# Fitting a minibinder to a GSKIP domain

The binder covers a largely helical surface of a GSKIP domain-containing protein from Hydroidolina. Acidic residues line one end of this surface, while the other presents a helix bearing leucines and lysines.

Target sequence: MAEESNLLQEVDLLIKDVQFALNVIKLSDILPQSPNEVYLNIETKETEKFTIQLTSQGFKVVAHQFDQNDENGSAKYPTPFETINALLEHISPSFVELFGNALKQKLEALQSAQDAENE

Starting binder, 93 residues: MRRFLIRRKARRYRSQIRILVKFAKRNGESDEELKQLLSVLVELIVDENDLSDDDADEIIEVMDSFNASEENAEKVIDAIINKLFKLLMKKAQ

Modelled complex:
């Protein structure tokens, strides 16, 4: 029974959530995709390139370039990350500032709308 | 609903909260300002999951201890997420 049958659909949602903070995030056109094993190409704002493997174990760095699954690709980041945010926090120094500021602005806009409704 | 889907959703929310807290601390936000932002985020999460106003109150009550030391931030985040997970599981049943 495939408990992770919609990883590709989940990937589409997470791409939309974080793409504003990255130069590139998209599925690899080269590496084989399956419902249980997805490969993403990511280029950070720092212009660093990665291939990320997404499985039920999480997000694993498997190369420091696009479209690769290197035997030693996980040496710098050996442990899979639970979420895309945790991964990006470690591989992109600007990510916390970019994502945190966007989230803060969103919450402040919601708070202002609530105040206008006279709560 | 499947338990693993709810757990994955909870992990996503945990990650958002952790980034907001880390961002706020890096940028010198006061504990009061951060607590207010967290309250708005909790209300957004409750709305997204069709939980009740009473459910939101239960989660926000967990945040009352947030004014403890910075060392307790992880404990408060875990408490928020544990409460949210239980509410999502109850709703799915």
């Amino acid at each position: 029974m495939a408990e992770e049958s919609n990883l590709l659909q989940e990937v589409d949602l997470l791409i939309k959530d974080v793409q504003f903070a990255l130069n590139v995030i998209k599925l690899s056109d080269i590496l084989p995709q399956s419902p249980n094993e997805v490969y993403l190409n990511i280029e950070t704002k720092e212009t660093e390139k990665f291939t990320i493997q997404l499985t039920s174990q999480g997000f694993k760095v498997v190369a420091h370039q696009f479209d690769q699954n290197d035997e030693n690709g996980s040496a710098k980041y050996p442990t899979p990350f639970e979420t895309i945010n945790a991964l990006l926090e470690h591989i992109s120094p600007s990510f916390v500032e970019l994502f945190g500021n966007a989230l803060k602005q969103k919450l402040e806009a919601l708070q202002s709308a609530q105040d206008a409704e006279n709560e | 609903m499947r338990r693993f889907l709810i757990r994955r959703k909870a992990r996503r929310y945990r990650s958002q909260i952790r980034i907001l807290v880390k961002f706020a601390k890096r940028n010198g936000e006061s504990d009061e300002e951060l607590k207010q932002l967290l309250s708005v985020l909790v209300e957004l999460i409750v709305d997204e999951n069709d939980l009740s106003d009473d459910d939101a109150d239960e989660i926000i009550e967990v945040m009352d201890s947030f004014n403890a030391s910075e060392e307790n931030a992880e404990k408060v985040i875990d408490a928020i997420i544990n409460k949210l997970f239980k509410l999502l599981m109850k709703k799915a049943q």

The binder's first two helices supply most of the interface. All structures and effects here come from computed interface assessments, not from experiments. Each mutant is compared with the template, meaning the best design so far.

## L5Q and F23W

What follows from glutamine at binder position 5 and tryptophan at 23? The mutant is superior by the score and becomes the template. Trp23 keeps phenylalanine's contacts with target Val96, Glu97, Gly100, Asn101 and Lys104, adding hydrogen bonds to Glu97 and Asn101. A ring with a hydrogen-bond donor plausibly suits this partly polar patch. Gln5 also reaches target Ser5, so either change may contribute.

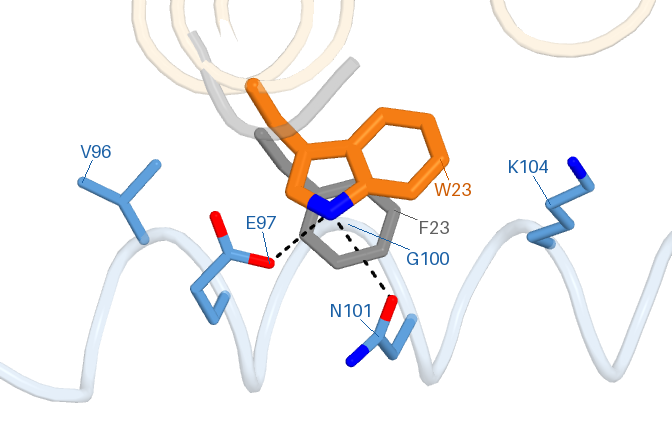
F23W beside target Val96, Glu97, Gly100, Asn101 and Lys104, with the old side chain gray, the new orange and target residues blue. Here and below, any dashes link polar atoms that lie close in one sampled model; the description keeps to bonds found in a majority of the models.

## S15N, R26L and L37N

How do two asparagines and a leucine fare? They are computed to be strongly unfavorable. The binder shifts, Asn15 loses serine's hydrogen bond to target Thr83, and Asn37 gives up target Leu103 and Leu107, probably being too polar for them. Leu26 still touches target Val96.

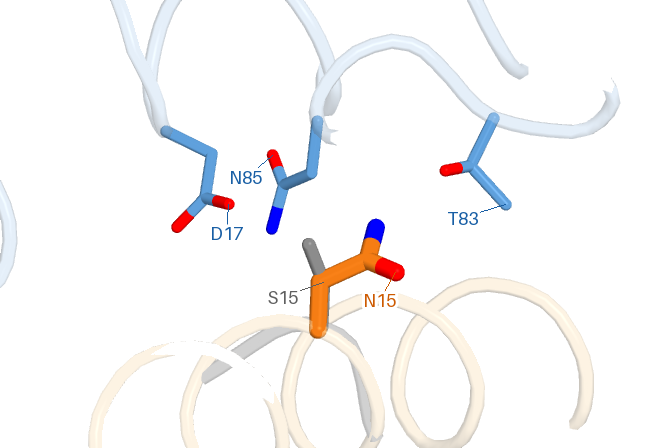
S15N near target Asp17, Thr83 and Asn85, with the old binder overlaid on the new pose.

## M1L, K22W and W23Q

What if tryptophan moves back one position, with glutamine in its place and leucine starting the chain? This mutant comes out far behind in the prediction. In a shifted pose, Gln23 retains only target Gly100 and Asn101, and Trp22 cannot replace lysine's salt bridge to target Glu89. Position 1 makes no lasting contact either way.

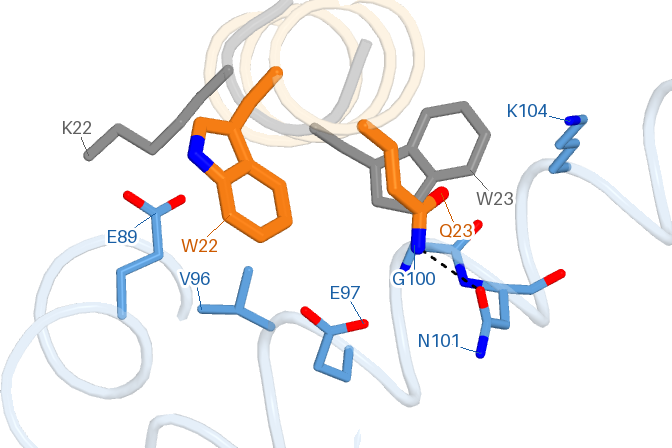
W23Q and K22W with target Glu89, Val96, Glu97 and Asn101.

## E29Q, Q36E and V40A

What do these changes in and just before the second helix do? They are expected to hurt considerably. Gln29 loses the salt bridge to target Lys104, and Glu36 leaves Leu107. Valine at 40 touches target Leu103, Lys106, Leu107 and Leu110, but the smaller alanine reaches only Leu107, suggesting lost hydrophobic coverage.

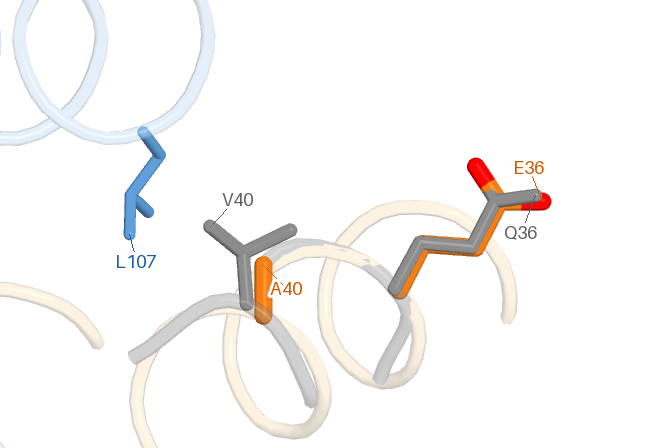
V40A and Q36E near target Leu107, with the old binder superimposed on the new pose.

## R11Y, K22N and W23H

How does the first helix take tyrosine, asparagine and histidine? The result is far inferior by the score. The binder shifts, and the smaller His23 ring misses target Val96 and Lys104. Tyr11 and Asn22 still meet target Glu82 and Glu89, respectively, but being uncharged, neither forms a salt bridge.

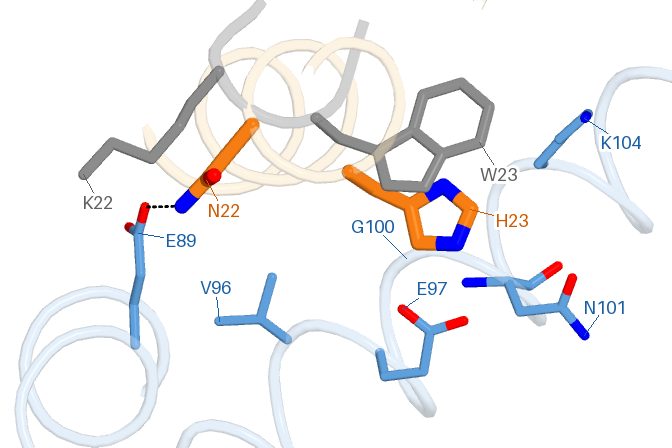
W23H and K22N facing target Glu89, Val96, Glu97 and Asn101.

## V40I and L44P

What comes of isoleucine and proline in the second helix? The pair is computed to be unfavorable. Although larger than valine, Ile40 loses target Leu103 and Leu110. Pro44 drops leucine's contact with target Lys106 and, lacking a backbone NH, may disturb the helix.

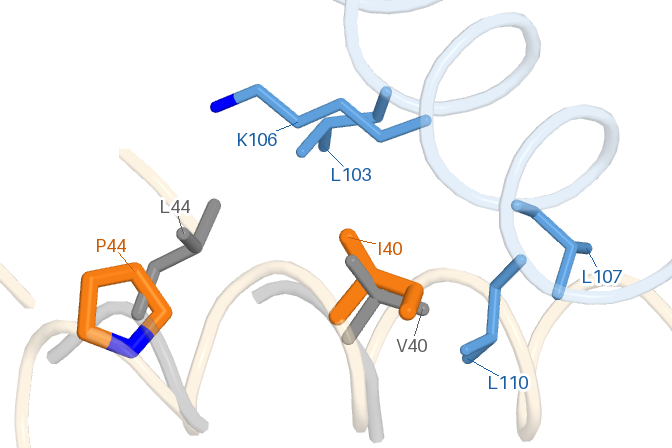
V40I and L44P opposite target Leu103, Lys106, Leu107 and Leu110.

## R8Y, N27Q and L37F

How do two aromatic rings and a longer amide perform? They come out well behind in the prediction. Tyr8 forfeits arginine's salt bridge to target Glu10, and Gln27 loses the hydrogen bond to Glu97. Phe37 is hydrophobic yet misses target Leu103, hinting that shape matters too.

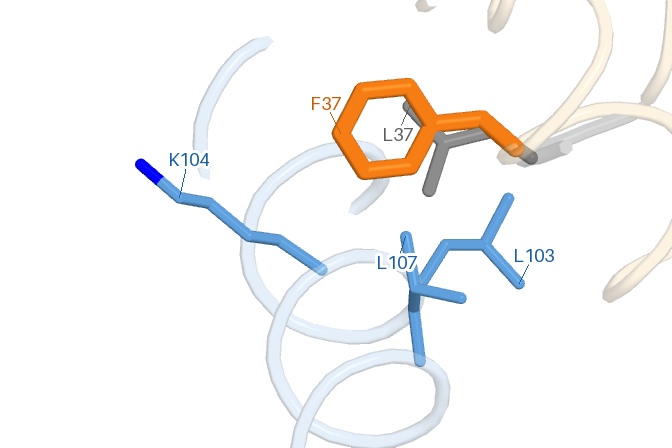
L37F alongside target Leu103, Lys104 and Leu107.

## A10V, R12Q and A56L

What happens when two alanines grow and an arginine becomes neutral? The combination is expected to hurt greatly. Gln12 trades a salt bridge with target Asp17 for contact with Thr83, the likeliest cost. Positions 10 and 56 stay clear of the target, though they could affect the binder's fold.

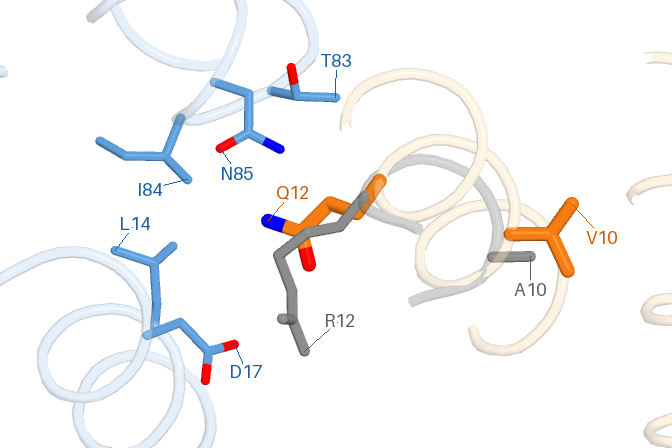
R12Q and A10V, shown with target Leu14, Asp17, Thr83 and Ile84.

## E29Q and L41M

What does Gln29 do when paired with methionine at 41? The score is essentially unchanged, and the template stays. The salt bridge to target Lys104 disappears, while flexible Met41 keeps target Leu103 and adds Phe99. Either that bridge matters little or the added contact offsets its loss.

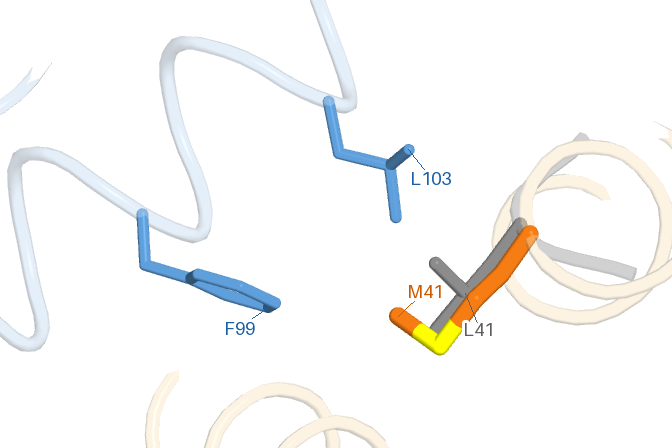
L41M next to target Phe99 and Leu103.

## R11K, I19T and D54E

What is the effect of lysine, threonine and glutamate here? The mutant comes out level in the prediction and is not kept. Thr19 turns isoleucine's contacts with target Asn85 and Glu89 into hydrogen bonds while still touching Phe95, Val96 and Phe99. Lys11 exchanges the Glu82 salt bridge for contact with target Thr83, and position 54 remains outside the interface.

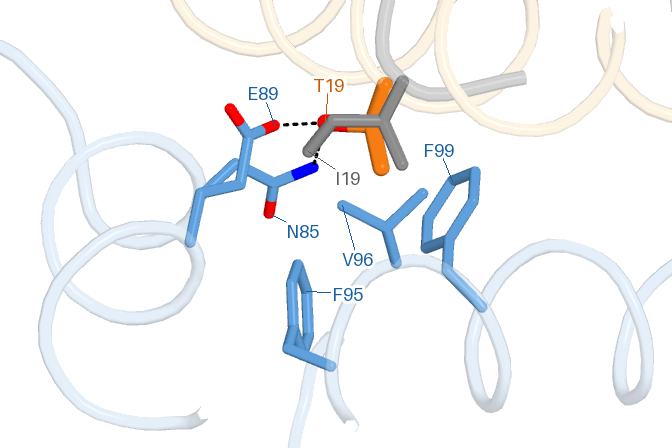
I19T among target Asn85, Glu89, Phe95, Val96 and Phe99.

## Q5N and L37Q

How do these two amide substitutions compare with the template? They are markedly inferior by the score. The shorter Asn5 leaves target Ser5 and only grazes Glu10. Gln37, like asparagine earlier, retains target Lys104 but loses both leucines, again suggesting a nonpolar site.

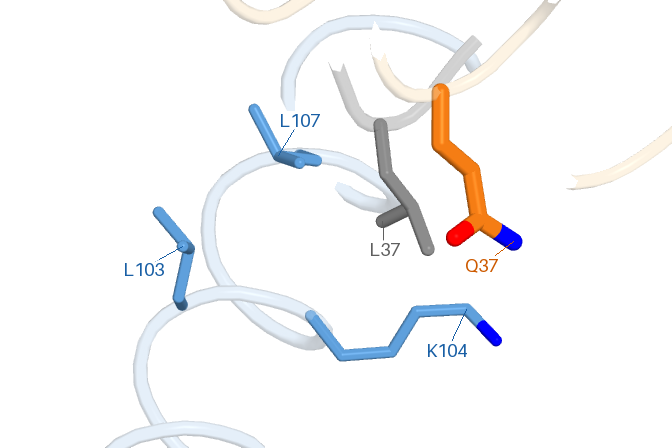
L37Q with target Leu103, Lys104 and Leu107.

## Q16R and K22R

What do arginines at 16 and 22 bring? They are computed to be highly unfavorable. Arg16 adds a salt bridge to target Asp17, and Arg22 keeps the one to Glu89. Contacts with target Val96 (from 22) and Leu103 (from 41) vanish, but that hardly explains so large a drop.

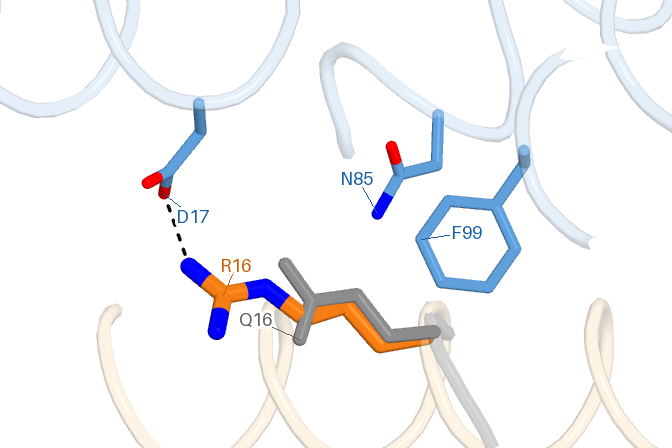
Q16R near target Asp17, Asn85 and Phe99.

## K9R, I19T and E48A

How does Thr19 fare with Arg9 and Ala48? This set is expected to help, and all three changes enter the template. Arg9 takes over the salt bridge to target Glu10 from binder Arg8, and Ala48 removes a negative charge near target Asp17. Thr19 again hydrogen bonds to target Asn85 and Glu89. Its earlier mutant was level, so better charge matching may explain the gain, though no change is isolated.

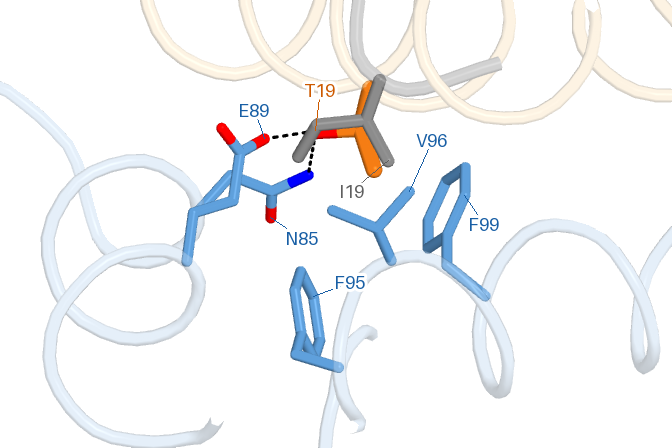
I19T beside target Asn85, Glu89, Val96 and Phe99.

## Q16N and Q36H

What results from replacing these two glutamines? The mutant falls far behind in the prediction. The shorter Asn16 hydrogen bonds to target Asn85 instead of Asp17, still touching Phe99, while His36 keeps target Leu107. With arginine also in a poor mutant, position 16 may need glutamine's particular size, but the contacts leave this uncertain.

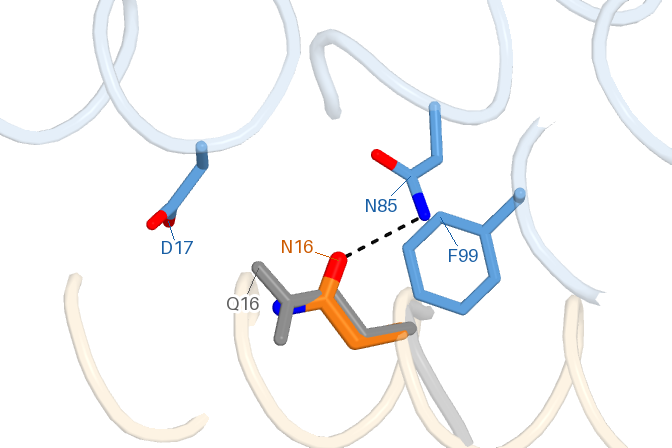
Q16N with target Asp17, Asn85 and Phe99.

## R11L, R12F and V40H

What if both arginines turn hydrophobic and position 40 becomes histidine? The changes are expected to hurt badly. Leu11 and Phe12 still touch target Glu82 and Asp17, but nonpolar groups cannot pair with those charges, and both salt bridges go. His40 maintains contact with target Leu107.

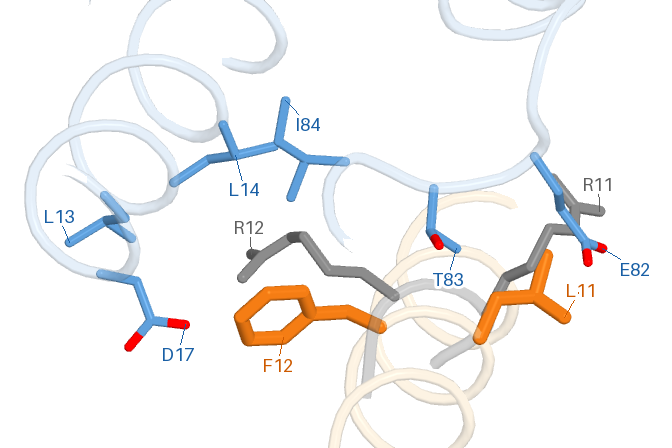
R12F and R11L facing target Leu14, Asp17, Glu82 and Thr83.

## S15N and E33Q

How does Asn15 do alongside Gln33? This mutant is inferior by the score. Asn15 preserves the hydrogen bond to target Thr83 this time, and position 33 has no persistent contact. Binder Thr19 loses its bond to target Asn85, so the larger residue at 15 may unsettle its neighbors.

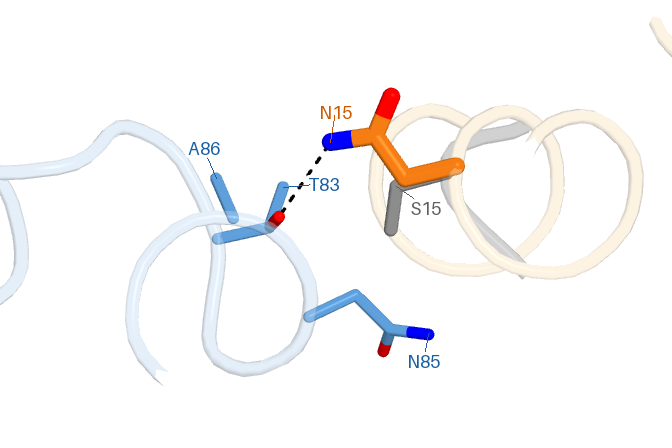
S15N by target Thr83, Asn85 and Ala86.

## F4A, R11K and E71S

What follows from shortening these three side chains? The computed effect is neutral, leaving the template in place. Lys11 reproduces arginine's contacts, including the salt bridge to target Glu82. Ala4 gives up target Glu4 and Ser5, suggesting that the phenylalanine contributes little. Position 71 lies off the interface.

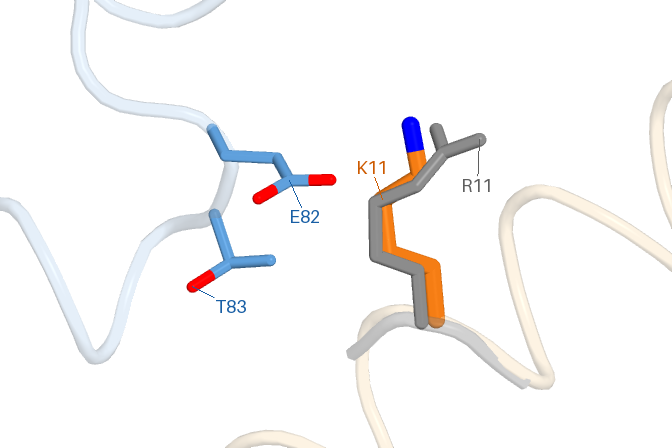
R11K with target Glu82 and Thr83.

## What the predictions favor

The best design carries L5Q, K9R, I19T, F23W and E48A. It is far superior to the start by the score, and its interface is predicted with confidence.

Final sequence: MRRFQIRRRARRYRSQIRTLVKWAKRNGESDEELKQLLSVLVELIVDANDLSDDDADEIIEVMDSFNASEENAEKVIDAIINKLFKLLMKKAQ

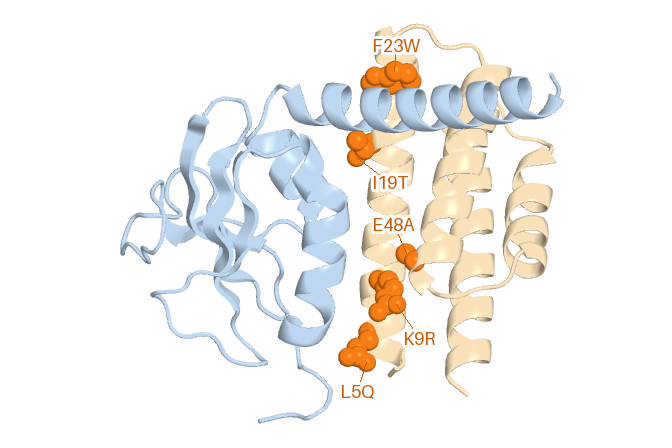
The final complex, with the target pale blue, the binder pale orange and side chains that differ from the start as orange spheres.

Because changes came in groups, these preferences are inferences. On the binder's first helix, the predictions favor positive charges facing the target's acids: Arg9 at Glu10, Arg12 at Asp17 and Lys22 at Glu89, with arginine or lysine tolerated at 11, near Glu82. Between them, Ser15 and Gln16 supply hydrogen bonds, and position 19 accepts threonine or isoleucine. Position 23 favors tryptophan, which spans target Val96 to Lys104 while bonding to its polar groups.

On the second helix, the predictions favor medium aliphatic side chains, particularly Leu37 and Val40, against target Leu103 and Leu107. They argue against polar or aromatic residues at 37, smaller side chains at 23, proline at 44, removing the first helix's salt bridges and, more tentatively, an acid at 48 near target Asp17.